The target is 6-carboxy-5,6,7,8-tetrahydropterin synthase from Chromatiaceae.

Target sequence: MAWRVGSSRGGRTHPRRTGGGHERRFGLAEQTLTRIEISKDYLNFSAGHFTIFSATERENLHGHNFQVRCAVTAAVGPNGLAFDYVELKQVLKALCDTFDEQLLLPELSPYLRLERQQGQVVALFADERMTFLERDVLLLPIRNVTIEELAPLLLERLRDRPELADMRLQRIELGVSSGSGQWAVASSGPPQIGS

Starting nanobody, numbered sequentially along the chain: EVQLVESGGGLVQPGGSLRLSCAASGVTVSSMVGGWFRQAPGKGREFVATHWGARSGGRTNYADSVKGRFTISRDNAGNSVYLQMNSLRAEDTAVYYCLFLPLIAPLSSDDWRYWGQGTQVTVSS

Modelled complex:
Amino acid sequence: MAWRVGSSRGGRTHPRRTGGGHERRFGLAEQTLTRIEISKDYLNFSAGHFTIFSATERENLHGHNFQVRCAVTAAVGPNGLAFDYVELKQVLKALCDTFDEQLLLPELSPYLRLERQQGQVVALFADERMTFLERDVLLLPIRNVTIEELAPLLLERLRDRPELADMRLQRIELGVSSGSGQWAVASSGPPQIGS
Amino acid sequence: EVQLVESGGGLVQPGGSLRLSCAASGVTVSSMVGGWFRQAPGKGREFVATHWGARSGGRTNYADSVKGRFTISRDNAGNSVYLQMNSLRAEDTAVYYCLFLPLIAPLSSDDWRYWGQGTQVTVSS
Repeated sequence: MAWRVGSSRGGRTHPRRTGGGHERRFGLAEQTLTRIEISKDYLNFSAGHFTIFSATERENLHGHNFQVRCAVTAAVGPNGLAFDYVELKQVLKALCDTFDEQLLLPELSPYLRLERQQGQVVALFADERMTFLERDVLLLPIRNVTIEELAPLLLERLRDRPELADMRLQRIELGVSSGSGQWAVASSGPPQIGS
Repeated sequence: EVQLVESGGGLVQPGGSLRLSCAASGVTVSSMVGGWFRQAPGKGREFVATHWGARSGGRTNYADSVKGRFTISRDNAGNSVYLQMNSLRAEDTAVYYCLFLPLIAPLSSDDWRYWGQGTQVTVSS
């Protein structure tokens, strides 16, 4: 007379779970991938640099207001949000600030020797000697201070931030421009561990 | 207390191979840029290769003079960096130096800018 509601789970229970199971497919369907672009005027840094062309040729020291933009690909969660946009913007701003108001010098250049002495950085290029205060200089693990080298550097710095671990980003694209209409874009996905 | 130890250099004939190793101790370098430079007698330092670590997807860069012949890699823990050098030529003769650099190093300390003592590679018949 009385019958049990909702329990005929005779090991079969698969009319509701065919193939990959509806919950796995529903989970994947919940996870529509969306590319989100972040391009804010405050994502920039003012920095000095010079490009090195050879053992004997470099630009004069000068500066740019380097612009930064970012695009990320992420799954949209059940609440219609992929990740905390405010937190990502704050991380990008903090990243830009670490480069701001400094002279950028390349530690991996074969043509520029850098020496540190008593609170100073001495840069030697051919027979030239340039001396700077340590507080005014940022040494970078790149071969040349160009947008082509800055973009991948900034991308790796962004990916190194612990805040990004919780965002589950599938792909990150980071662009750098020196303001002349040219952009260098570096891109990377999450690490593929065990796959 | 921080040390970088290069090994694997030696004398080899043209067309031969060598594998250089650089082991770091006293510091964790898995998130640092690892790399190799070389210096031939009477010449400046030359960039050879970099490896940005597993968190960076294992991104690598090579000088044009070695691309296709040399391969940079790391062990699973990321504390050692290796340079596999194939099809060696006389112009590859140099002292090879390894290094590790943080992505942006604090300028007030040299803890993060480590260079090895170098290992000699001689390519000669």

All structures and binding effects described here are computed, and none rests on experimental measurement.

The first design carries L99I in CDR3, a substitution best described as neutral for predicted binding. The binder's Leu99 packs against the target's loop residue Leu108, whereas isoleucine only grazes it. Elsewhere, the binder's Leu103 gains a backbone hydrogen bond to target Arg157, while its Ile104 loses contact with target Phe99 and Leu138. These changes may offset one another, and the starting sequence remains the template.

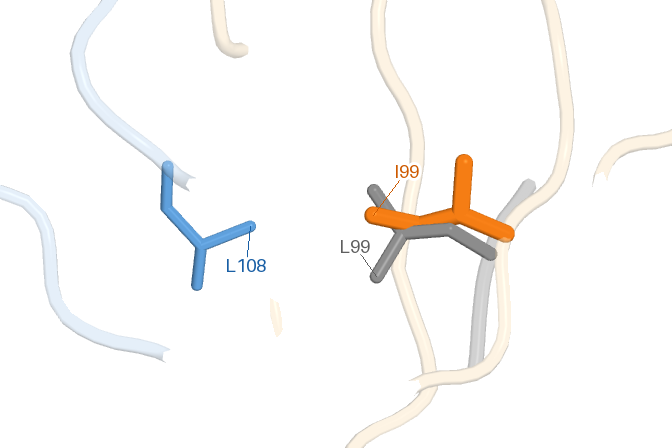
L99I beside target Leu108, with the old side chain in gray, the new one in orange and the target's residues in blue. Here and below, any dashes link polar atoms that lie close in one sampled model; the text counts only contacts that most of the models share.

Once R113G is made in CDR3, the predicted interaction is strengthened. The binder's Arg113 packs against target Glu107 and Leu139 and forms a salt bridge with the former, but it also lies near the like charge of target Arg116. Glycine makes no lasting contact, while the adjacent binder residue, Trp112, now reaches target Val121. Relief of repulsion and this new hydrophobic contact plausibly outweigh the lost salt bridge. The design becomes the template.

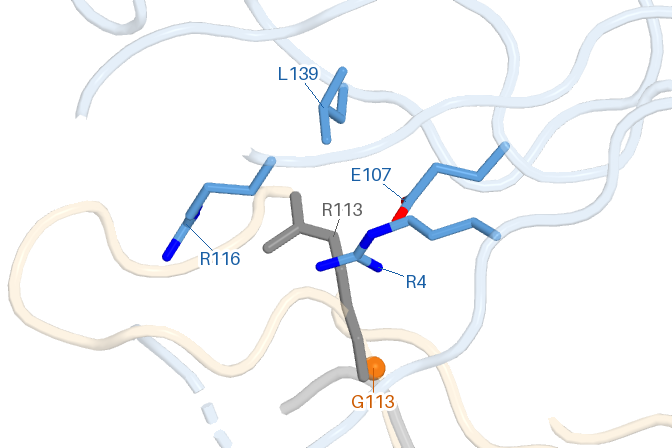
R113G with target Glu107, Arg116 and Leu139.

For S31R, in CDR1, the model indicates improved binding. The binder's Ser31 has no persistent partner, whereas the longer, positively charged arginine forms a salt bridge with Asp160 on a target helix. This pairing appears to be worth more than the accompanying loss of contact between binder Leu103 and target Leu153. Arg31 is carried forward.

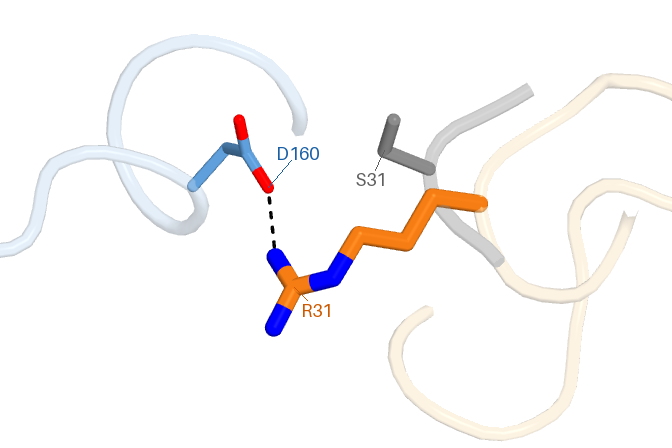
S31R with target Asp160.

The combination of L101D and S109T in CDR3 is likely, by prediction, to bind far worse. In the template, binder Leu101 rests against target Glu107, Leu108 and Pro141, while binder Ser109 only brushes target Arg116. The variant cannot be placed reliably on the target. A carboxylate would be poorly suited to a largely nonpolar site bordered by glutamate, although the two substitutions cannot be separated here. Neither is retained.

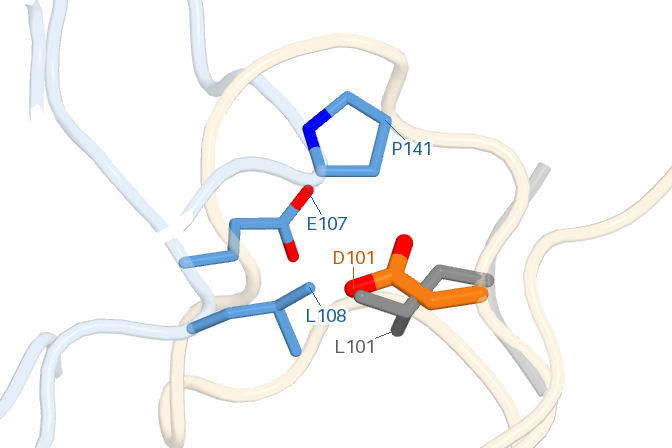
L101D overlaid on the template's pose, with target Glu107, Leu108 and Pro141.

With S108D, also in CDR3, predicted binding goes down. Neither serine nor aspartate at this binder position holds a stable contact with the target, yet the nanobody shifts its pose. Direct contacts do not explain the loss, and the template keeps Ser108.

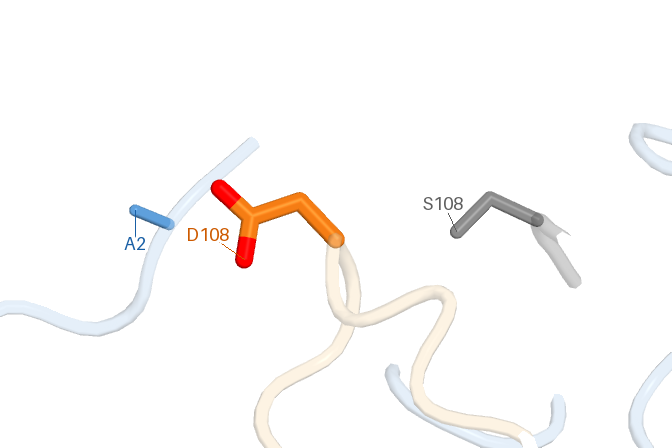
S108D with target Ala2, the earlier binder overlaid on the new pose.

Relative to the template, the design carrying A105R and S109Y in CDR3 is predicted to bind worse. Binder Ala105 and Ser109 lie at the fringes of target Arg157 and Arg116, respectively. The new arginine forms a salt bridge with target Glu107, and the tyrosine packs against target Glu134 while its backbone hydrogen-bonds to Arg116. These added contacts do not account for the decline, though fitting larger side chains into the loop may carry a cost. Both substitutions are discarded.

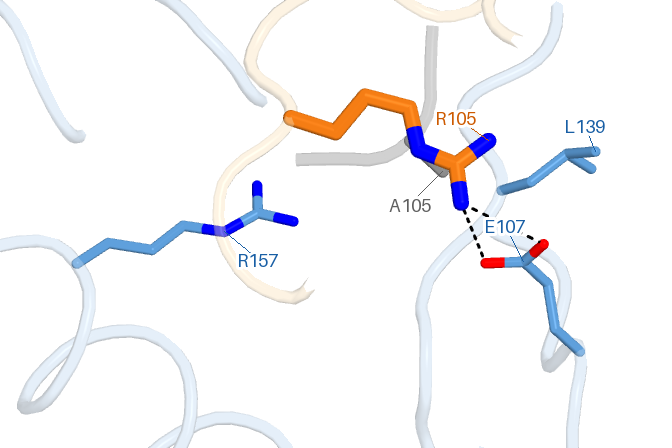
A105R with target Glu107, Leu139 and Arg157.

Taken together, R55K and S56T in CDR2 and L101F in CDR3 amount to a large loss of predicted binding. In the template, binder Arg55 hydrogen-bonds to target Arg159 and pairs with Asp160, binder Ser56 hydrogen-bonds to target Glu156, and binder Leu101 occupies its site beside target Leu108 and Pro141. No dependable pose emerges for the variant. The aromatic ring may crowd that site, or the CDR2 polar contacts may be disturbed, but no single cause is isolated. The template stands.

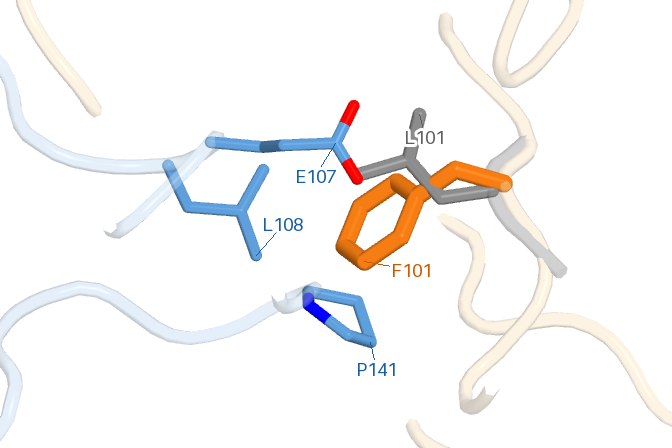
L101F overlaid on the template's pose, with target Glu107, Leu108 and Pro141.

When R59G in CDR2 and D110E in CDR3 are introduced, the modelled interaction is severely undermined. Binder Arg59 packs against Pro152 on the target helix, whereas binder Asp110 makes only marginal contact with target Arg116. The variant has no well-defined placement. Removing the arginine side chain seems the more drastic change, since glutamate preserves the charge of aspartate, but this remains an inference. Neither substitution is kept.

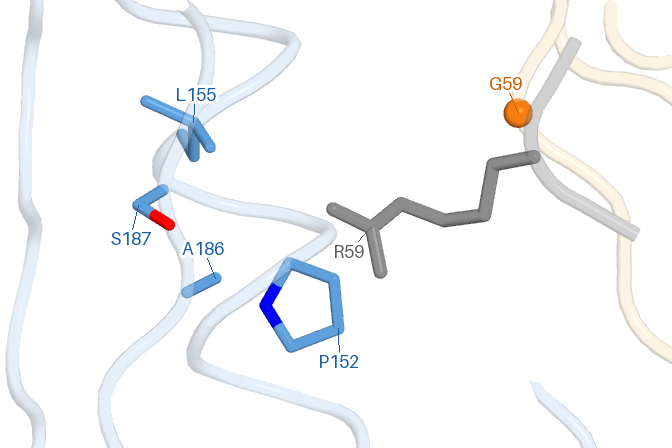
R59G with target Pro152, Leu155, Ala186 and Ser187.

The model reports impaired binding for L101I in CDR3. Isoleucine preserves the binder's packing against target Leu108 and Pro141 but loses Glu107, and a salt bridge gained between binder Asp110 and target Arg116 does not compensate. Because isoleucine matches leucine in size but branches closer to the backbone, the site appears to select for shape as well as hydrophobicity. Leu101 stays in the template.

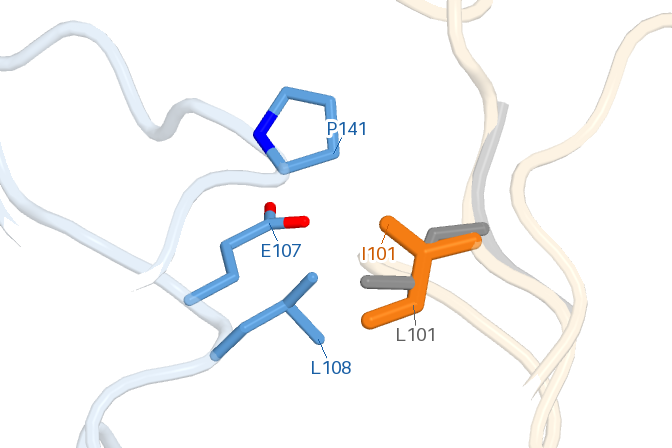
L101I with target Glu107, Leu108 and Pro141.

For L103G, L107F and S108G together in CDR3, the prediction is, in short, much worse binding. Of the original binder residues, only Leu103 engages the target consistently, through a backbone hydrogen bond to Arg157. The model finds no convincing arrangement for the new complex. The glycines could loosen the loop enough to disturb its binding conformation, although a contribution from the phenylalanine cannot be excluded. The template is unchanged.

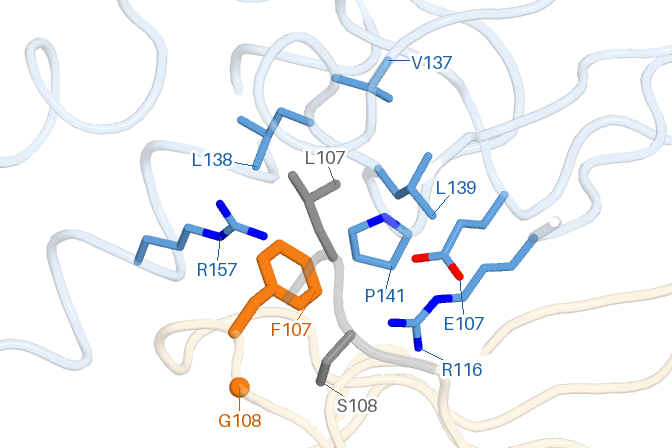
L107F and S108G overlaid on the template's pose, with target residues including Val137, Leu138, Leu139 and Arg157.

With W52F and S56T in CDR2, predicted binding goes up. The smaller ring at binder position 52 keeps target Leu153 and Glu156 but releases Pro152, and Thr56 trades the serine's contacts with Glu156 for a backbone hydrogen bond to target Arg159. Binder Arg55 loses a hydrogen bond and its salt bridge. However, binder Arg59 gains a hydrogen bond to the backbone of target Ser187, and binder Leu103 now packs against target Arg157 and Asp160. The benefit may come from a better fit along the helix, though it cannot be assigned to either substitution alone. Both enter the template.

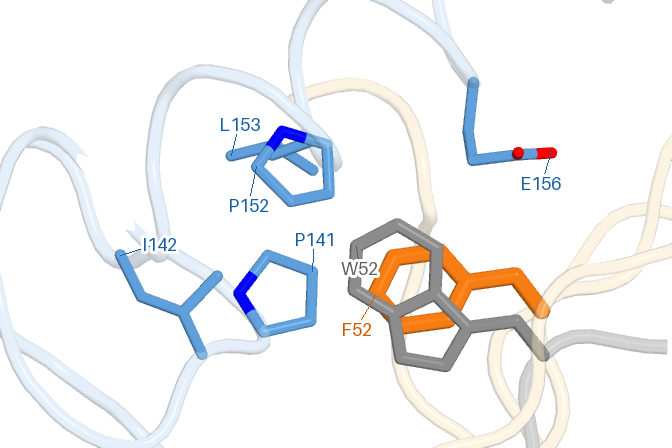
W52F with target Pro152, Leu153 and Glu156.

Compared with this template, a design bearing L101E, L103F and A105T in CDR3 is expected to bind far worse. Binder Leu101 normally covers target Glu107, Leu108 and Pro141, Leu103 lies along target Glu156, Arg157 and Asp160, and Ala105 lightly touches target Leu138 and Arg157. The variant's position on the target is unresolved. An acid beside Glu107 and a bulkier ring against the helix are both plausible liabilities, and the whole set is rejected.

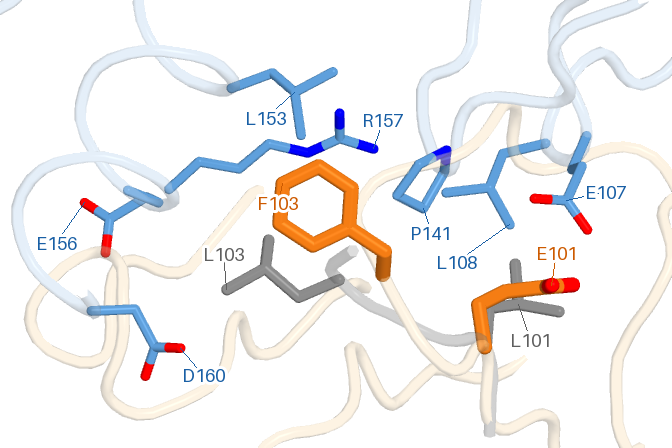
L103F and L101E overlaid on the template's pose, with target residues including Glu107, Leu108, Glu156 and Arg157.

The CDR3 substitution P106K ranks as a loss for predicted binding. Binder Pro106 has no regular target contact, whereas lysine packs against target Leu138 and hydrogen-bonds to Gln102 and the backbone of Arg135. The contacts alone would suggest a gain. One possibility is that proline, by restricting the backbone, helps to organize the loop, and that nothing here replaces that restraint. The template is left as it is.

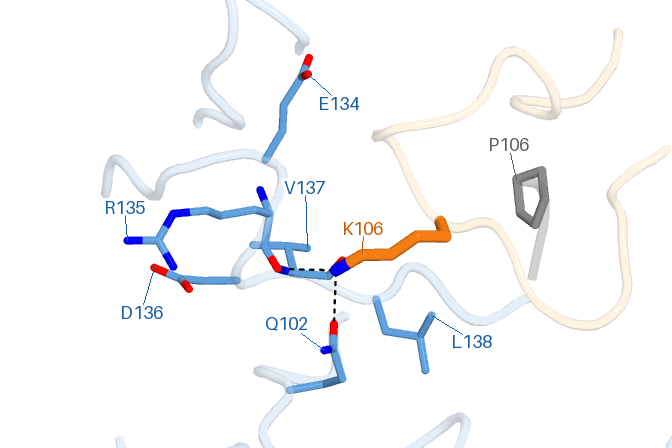
P106K with target Gln102, Arg135 and Leu138, the earlier binder overlaid on the new pose.

Once L103I is made in CDR3, the computed interaction is greatly weakened. The binder's leucine packs against target Glu156, Arg157 and Asp160 and forms a backbone hydrogen bond to Arg157. Isoleucine retains only the packing against Arg157, and new contact between binder Leu107 and target Leu139 fails to make up the difference. Branching next to the backbone probably prevents the residue from lying closely along the helix. Leu103 is retained.

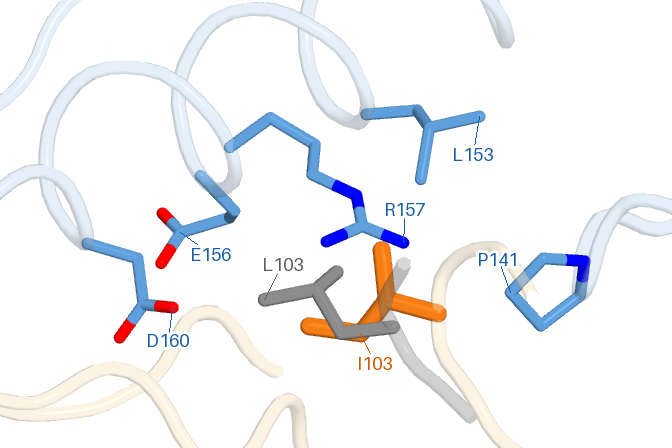
L103I with target Glu156, Arg157 and Asp160.

For R59W in CDR2, the model gives severely impaired binding. Besides packing against target Pro152 and Glu156, the binder's arginine forms a salt bridge with Glu156 and a hydrogen bond to the backbone of Ser187. Tryptophan extends the packing to target Leu155 and Ala186 and hydrogen-bonds to Glu156, but gives up both polar interactions of the arginine. Binder Phe52 regains target Pro152, while binder Leu103 loses its packing against target Arg157 and Asp160. Added surface seems a poor replacement for charge here, and Arg59 remains.

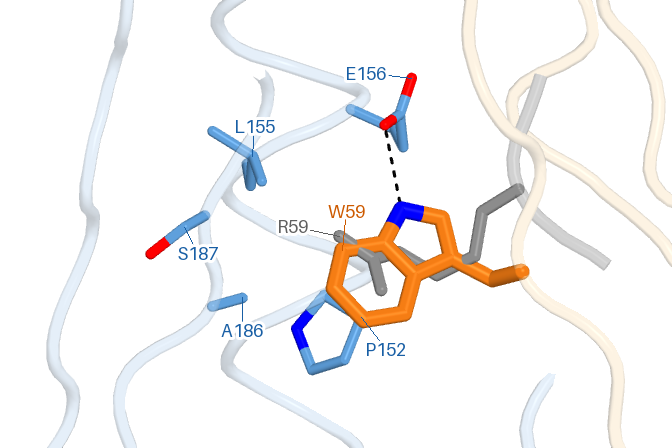
R59W with target Pro152, Leu155, Glu156, Ala186 and Ser187.

The likely result of combining T56S in CDR2 with P106K and L107P in CDR3 is better predicted binding. Restoring the binder's Ser56 removes the backbone hydrogen bond to target Arg159. Lys106 packs against target Leu138, and Pro107 against target Val121, Glu134, Val137 and Leu139, where the previous residues held no lasting contact. As the pose shifts, binder Ile104 gains target Phe99 and Leu138, while binder Leu103 gains target Leu153 but loses Asp160 and its hydrogen bond to Arg157. Since P106K alone is unfavorable, the adjacent proline may restore loop restraint while adding nonpolar contact, although its effect is not isolated. This design becomes the template.

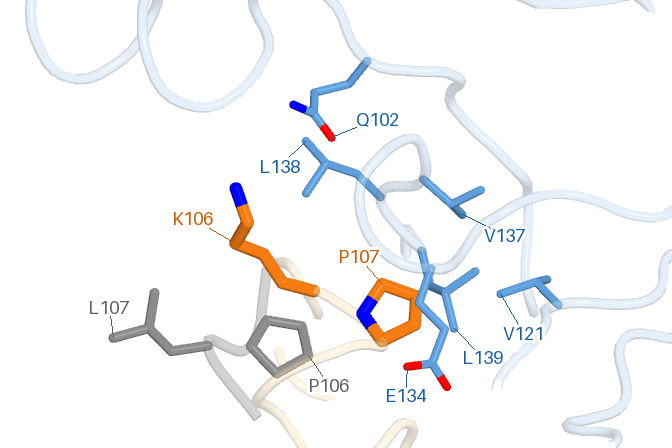
L107P and P106K with target Val121, Glu134, Val137, Leu138 and Leu139, the earlier binder overlaid on the new pose.

With D110K in CDR3, predicted binding falls. Binder Asp110 sits at the edge of target Arg116, whereas lysine finds no stable partner, and binder Phe52 loses its contact with target Glu156. Reversing the charge near an arginine may be unfavorable, though the contacts offer only weak evidence for this. The template keeps Asp110.

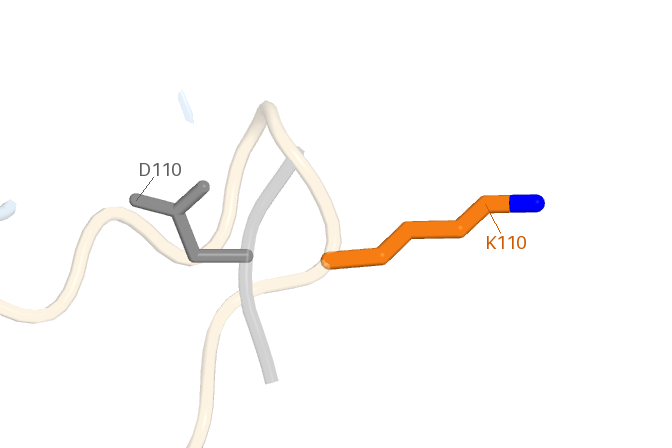
D110K, with no target residue close enough to be drawn.

The best design overall carries S31R, W52F, P106K, L107P and R113G. It is predicted to bind far better than the starting nanobody, and its interface is modelled with confidence.

Final sequence: EVQLVESGGGLVQPGGSLRLSCAASGVTVSRMVGGWFRQAPGKGREFVATHFGARSGGRTNYADSVKGRFTISRDNAGNSVYLQMNSLRAEDTAVYYCLFLPLIAKPSSDDWGYWGQGTQVTVSS

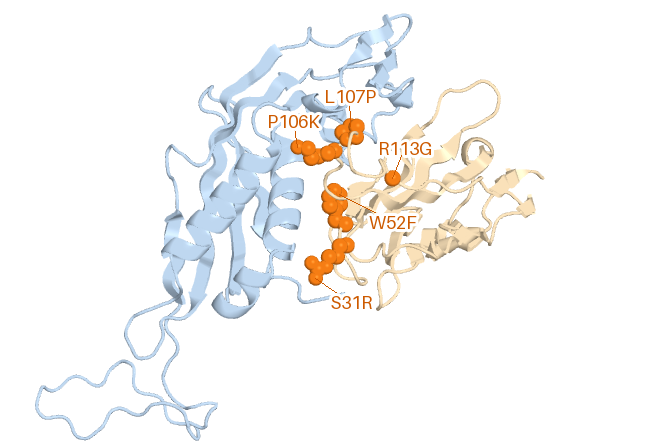
The whole final complex, with the target in pale blue, the binder in pale orange and the side chains that differ from the start as orange spheres.

Against this target, the predictions favor a binder whose closely fitted nonpolar residues span a loop region, the adjoining strands and a helix. Binder Phe37, Thr50, Leu99 and Leu101 surround target Leu108, with Val33 and Leu101 against target Pro141 and Phe47 against target Arg143. On the strands, binder Ile104, Lys106, Pro107 and Trp112 cover target Val121 and the stretch from Val137 to Leu140, while Ala105 forms a backbone-to-backbone hydrogen bond with target Leu139. Along the helix, binder Phe52 and Leu103 meet target Leu153 and Glu156. Arginine is favored at binder positions 31 and 59, which in the final model hydrogen-bond to the backbones of target Asp160 and Ser187, respectively.

The predictions favor leucine specifically at binder positions 101 and 103, where even isoleucine is costly, although position 99 tolerates that exchange. They prefer glycine to arginine at 113, and support lysine at 106 only in the design that also has Pro107 and Ser56. They argue against positive charge near target Arg116, aspartate at binder position 108 and replacement of binder Arg59. Added contacts alone are an unreliable guide, since several larger side chains touch more of the target yet lower predicted binding.